# Reshaping a nanobody against a phage related protein

The target is a phage related protein from Pseudomonadota, possibly a single domain of it.

Target sequence: MTGGKYDDYLEQRGRLIILQQLACEFNGHMHEERIQGILDRYLISRSIEWVRTQLRKLSELGAVKLQQDGGKLIAGLTRVGRDHIERRSPLDGVAWPDDEA

Starting nanobody, numbered sequentially rather than by an antibody scheme: QVQLQESGGGLVQPGGSLRLSCAASGFVRSSTEENWVRQAPGEGREWVSSILKKGGSTYYADSVKGRFTIARDNVKNTLYLLMDSLKSDDTAVYYCARFYLFINPGVPPIASWGQGTQVTVSS

Nothing here has been measured: the structures and binding outcomes are all computed predictions.

## The binder's CDR loops

With V28T, is binding to the target tightened or loosened?

Result: Tightened, by the look of the prediction, so this variant becomes the parent, the design that further changes build on. Neither valine nor threonine at this CDR1 position touches the target steadily. Elsewhere, binder Arg29, Phe102 and Ile103 gain contacts with target Ala101, Asp98 and Glu86, respectively, which suggests an indirect effect on loop placement.

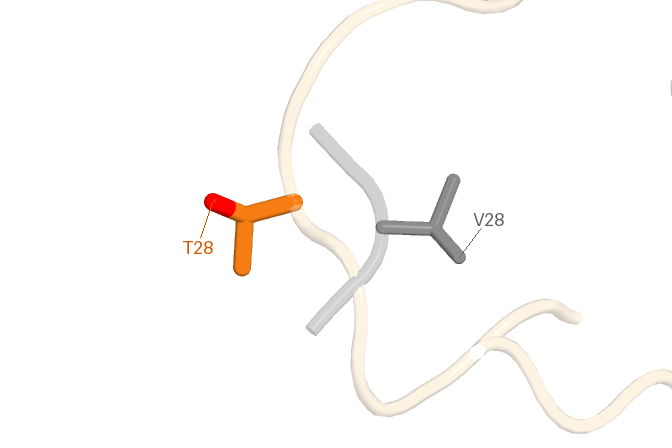
V28T has no target residue near enough to draw; close-ups show old side chains in gray, new ones in orange and target residues in blue. In every panel, a dashed line is a polar contact in that particular model; the text counts only contacts that most of the models share.

If K53G+P109A+A111V were made, would binding suffer?

Result: Yes, predicted binding would suffer greatly, and the parent stays. In the parent, Lys53 forms a salt bridge with target Asp98, Pro109 lies against target Gln20, Gln21 and Tyr42, and Ala111 meets the same tyrosine. The variant cannot be placed reliably on the target, and no single change can be blamed.

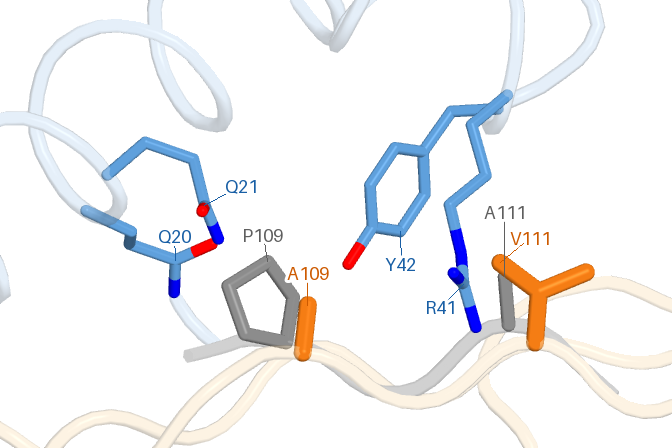
P109A and A111V with target Gln20, Gln21, Arg41 and Tyr42.

## CDR3 and the target's helices

After I103F, does the binder attach better than before?

Result: Yes, it is predicted to attach better, and I103F is carried forward. Binder Ile103 touches target Glu86, Arg87 and Asp99 and shares a backbone hydrogen bond with Asp98. Phenylalanine rests instead against target Ile85 and Glu86. Its broad ring may cover this helical patch well enough to outweigh the lost contacts.

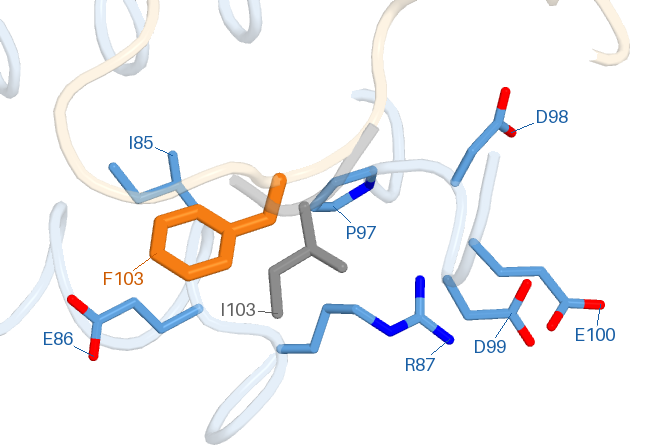
I103F with target Ile85, Glu86, Arg87, Asp98 and Asp99.

What is the expected effect of P109L on binding?

Result: It is expected to diminish binding and is dropped. Leucine keeps proline's contacts with target Gln20 and Tyr42 and trades Gln21 for Ile17, while binder Pro108 leaves target Cys24. Proline's rigid ring may help to position this stretch of CDR3.

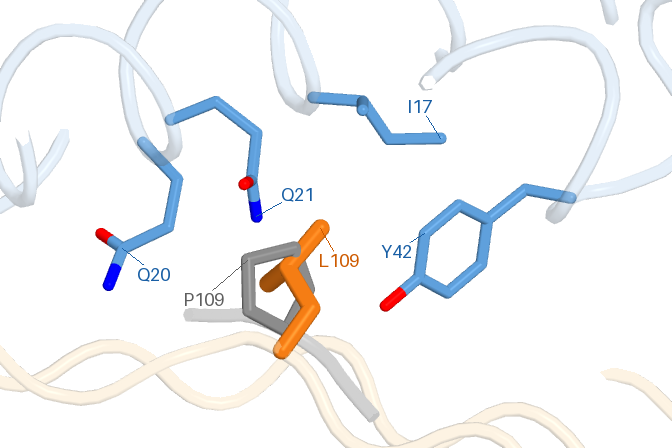
P109L with target Ile17, Gln20, Gln21 and Tyr42.

Does the F99I variant represent an improvement in binding?

Result: No, a predicted regression, so the parent stands. Isoleucine still meets target Tyr42 and Leu43 but lacks the aromatic ring's contact with target Arg13. Despite gains elsewhere, binder Val37 also loses target Leu43, and binder Arg45 its hydrogen bond to target Asp40. In this parent, the swap seems to unsettle the framework's fit.

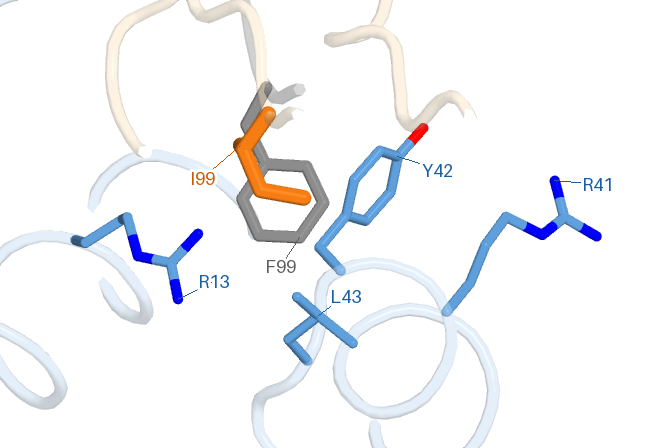
F99I with target Arg13, Arg41, Tyr42 and Leu43.

## Between the target's helices and its acidic tail

With T32S+F99I+F102G, is binding tightened or loosened?

Result: Greatly tightened, according to the prediction, and all three changes enter the parent. Binder Ser32 only grazes target Asp98, to which threonine hydrogen-bonds. Binder Ile99 retains target Tyr42 and Leu43 and adds a backbone hydrogen bond to target Arg13. Binder Gly102 gives up phenylalanine's contact with Asp98, while its backbone bonds to target Gln20. Nearby, binder Tyr100 settles against target Asp98 and Ala101.

F99I alone is unfavorable, so context matters. Removing the ring at binder position 102 may let the loop reseat, but no change can be credited separately.

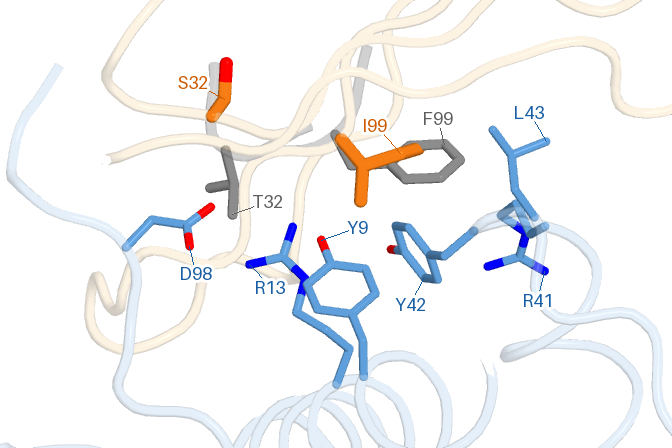
F99I and T32S with target Tyr9, Arg13, Tyr42, Leu43 and Asp98.

If K53G were made alone, would binding suffer?

Result: Yes, modelled binding would suffer severely, so lysine stays. Binder Lys53, in CDR2, lies against target Asp98 and pairs with its negative charge, whereas glycine makes no lasting contact. That salt bridge appears to be worth the cost of sitting near the positive target Arg13, although glycine's flexibility may also contribute to the loss.

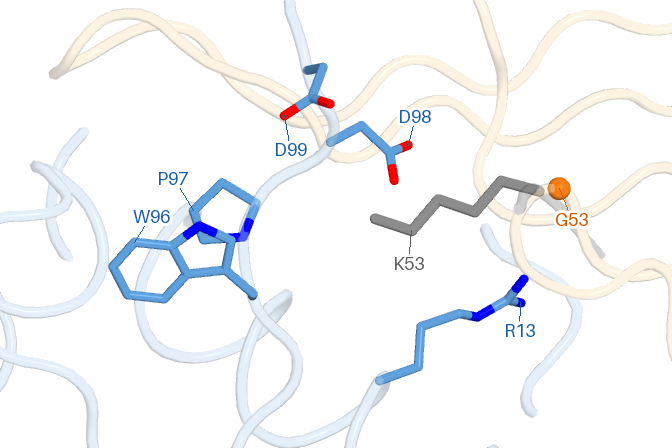
K53G with target Arg13, Trp96, Pro97, Asp98 and Asp99.

After L52I+Y100H+A111V, does the binder attach better?

Result: No, it is predicted to attach far less well, and the changes are discarded. Binder positions 52 and 111 still meet target Tyr9 and Tyr42, respectively. Binder Tyr100, however, spans target Asp98, Asp99 and Ala101 and hydrogen-bonds to the Asp99 backbone, while histidine hardly reaches Asp98. Binder Arg45 also loses its salt bridge to target Asp40. Losing the tail contacts is a plausible cause, though Y100H is not isolated.

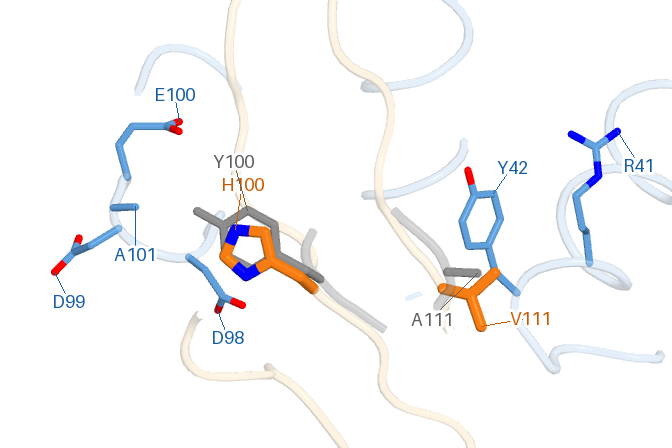
Y100H and A111V with target Tyr42, Asp98, Asp99 and Ala101.

What effect on binding should we expect from I99V?

Result: It is expected to diminish binding sharply, so isoleucine remains. Valine, one carbon smaller, keeps target Leu43 but loses Tyr42 and the backbone hydrogen bond to target Arg13. The salt bridge from binder Lys53 disappears too. The site seems to need enough bulk to span Tyr42 and Leu43, as both isoleucine and phenylalanine do.

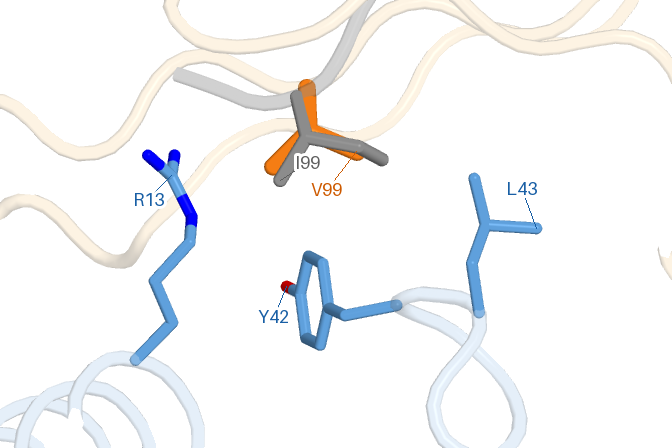
I99V with target Arg13, Tyr42 and Leu43.

Is the L101S variant an improvement in binding?

Result: No, a large predicted regression, and it is set aside. Binder Leu101 nestles among target Arg13, Leu16 and Ile17, with backbone hydrogen bonds to target Gln20 and Asp98. Serine merely brushes target Glu100, and the whole binder shifts. A small polar side chain probably cannot replace this hydrophobic anchor.

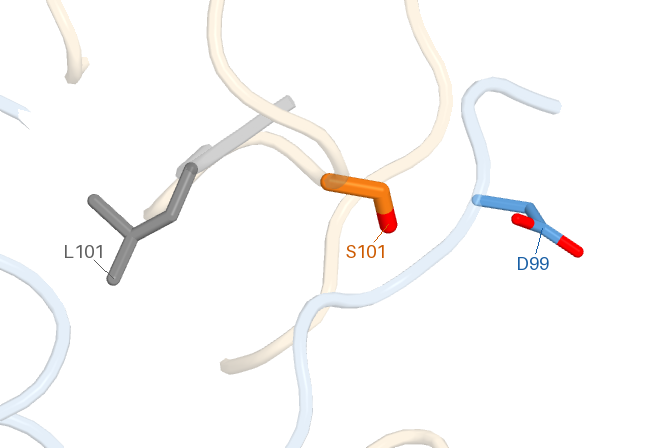
L101S with target Asp99, the old binder laid onto the new pose.

Does S31Y+S50M+G102L tighten or loosen binding?

Result: The prediction has it much loosened, and the parent is kept. Binder Tyr31, like serine, only skims the target's tail. Binder Met50 engages target Tyr6 and Tyr9, where serine scarcely reaches Tyr6. Binder Leu102 loses glycine's backbone bond to target Gln20 and lies against target Asp98, Asp99 and Glu100. A greasy side chain among these acids may be costly, though the other changes could share the blame.

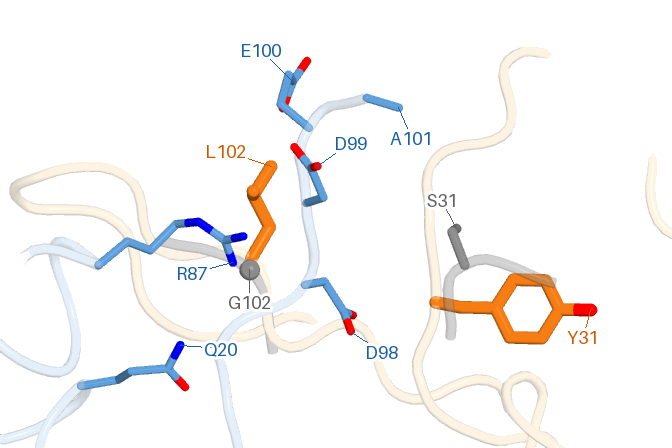
G102L and S31Y with target Gln20, Arg87, Asp98, Asp99 and Glu100.

## CDR3 around target Gln20 and Tyr42

If P109N were made, would binding suffer?

Result: Yes, computed binding would suffer badly, so proline is retained. Asparagine hydrogen-bonds to target Gln20 and still touches Tyr42, but loses target Gln21 and the backbone bond to Tyr42. Since leucine also falls short here, proline probably supplies both a nonpolar surface and a useful backbone shape.

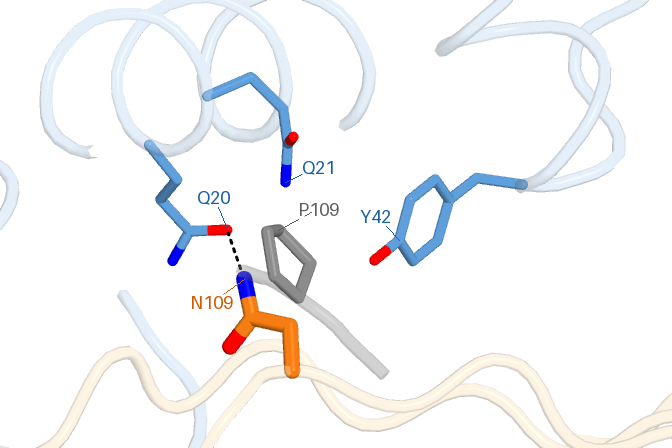
P109N with target Gln20, Gln21 and Tyr42.

After K53G+P109L+I110Q, does the binder attach better than its parent?

Result: No, it is modelled as attaching much less well, and nothing is carried forward. Binder Leu109 preserves proline's contacts, and binder Gln110 adds a backbone hydrogen bond to target Tyr42, which isoleucine only grazes. Binder Gly53 again lacks the salt bridge to target Asp98. K53G alone is very damaging in this parent, so it could account for the result.

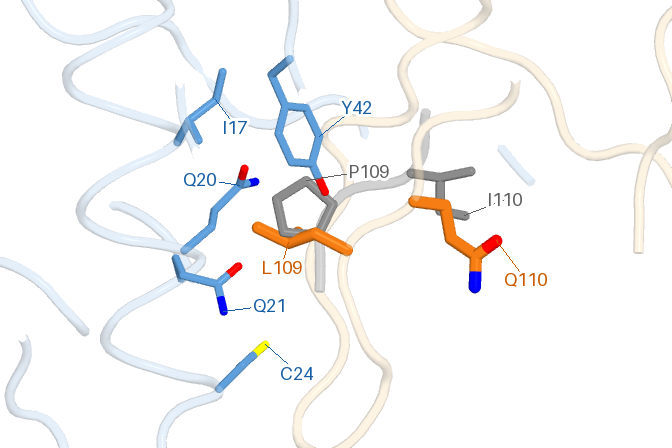
P109L and I110Q with target Ile17, Gln20, Gln21, Cys24 and Tyr42.

What is I110G expected to do to binding?

Result: It is expected to diminish binding greatly and is not kept. Both residues make only glancing contact with target Tyr42, so their direct contacts do not explain the loss. Binder Arg45 loses its hydrogen bond and Lys53 its salt bridge, hinting that isoleucine supports the binder's own shape.

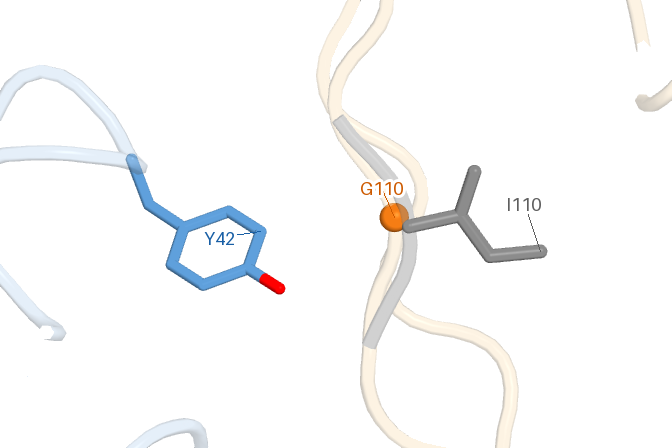
I110G with target Tyr42.

Does the G102T variant improve binding?

Result: No, it is a steep predicted regression, and glycine stays. Threonine keeps the backbone hydrogen bond to target Gln20, so that bond is not enough. Binder Ile99 loses its bond to target Arg13, and binder Tyr100 its contact with target Asp98. Glycine may permit a loop shape that larger residues disturb.

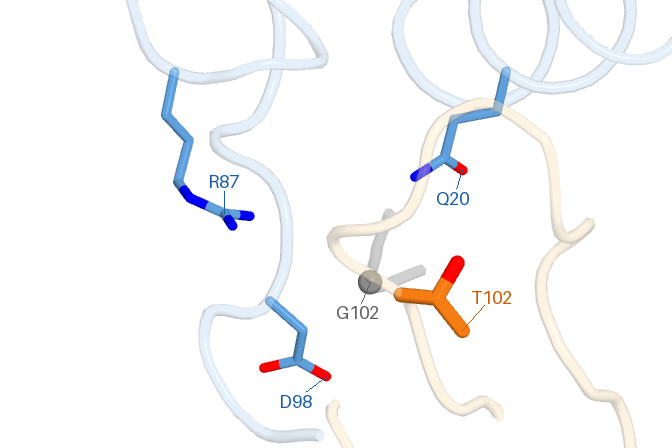
G102T with target Gln20, Arg87 and Asp98.

With L101H+P108M+A111F, is binding tightened or loosened?

Result: Greatly loosened, going by the prediction, so the parent holds. Binder His101 keeps leucine's neighbors but loses the backbone bond to target Gln20. Binder Met108 reaches beyond target Cys24 to Gln20, Gln21 and Tyr42, and binder Phe111 touches target Leu43 as well as Tyr42. Meanwhile, binder Ile99 loses target Tyr42 and Arg13. Crowding, or a polar ring in the hydrophobic anchor site, may outweigh the added contacts.

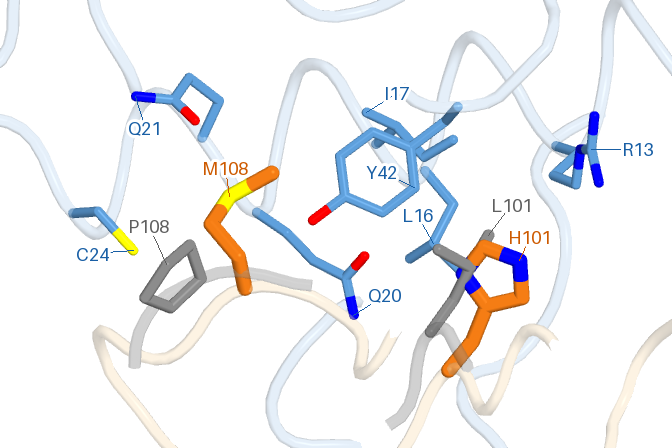
L101H and P108M with target Arg13, Leu16, Ile17, Gln20, Cys24 and Tyr42.

## The whole interface

The best design carries V28T+T32S+F99I+F102G+I103F and is predicted to bind far better than the starting nanobody, with a confidently modelled interface.

Final sequence: QVQLQESGGGLVQPGGSLRLSCAASGFTRSSSEENWVRQAPGEGREWVSSILKKGGSTYYADSVKGRFTIARDNVKNTLYLLMDSLKSDDTAVYYCARIYLGFNPGVPPIASWGQGTQVTVSS

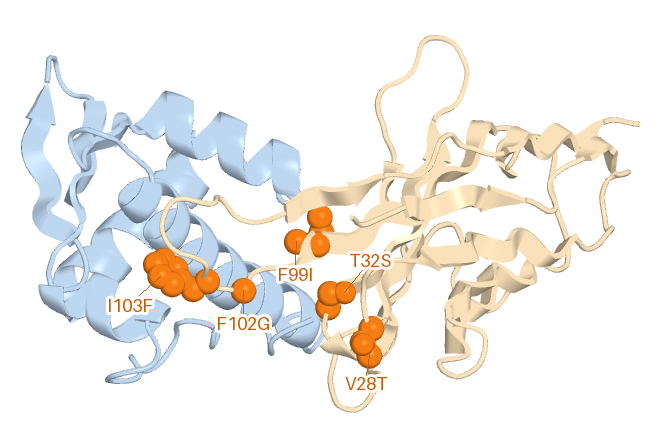
The final complex, with the target pale blue, the binder pale orange and side chains that differ from the start as orange spheres.

What does this target want from a binder? The predictions favor a CDR3 that lays nonpolar side chains along its helices: Leu101 against target Arg13, Leu16 and Ile17, Phe103 against target Ile85 and Glu86, and Pro109 against target Gln20, Gln21 and Tyr42. Binder position 99 needs enough hydrophobic bulk to span target Tyr42 and Leu43, with isoleucine favored only in the company of binder Ser32 and Gly102.

At the acidic tail, the favored design pairs binder Lys53 and Lys54 with target Asp98 and Asp99, with binder Tyr100 alongside. It also keeps salt bridges from binder Glu33 to target Arg13 and from binder Arg45 to target Asp40, though of these charged binder residues only Lys53 is tested directly.

The predictions also favor binder residues that probably act through loop shape: Thr28, Gly102 and Ile110. They argue against removing the binder's lysine at 53, shrinking 99 to valine, making 101 small and polar, giving 102 a side chain or replacing Pro109. Nor do they favor extra bulk simply because it touches more of the target.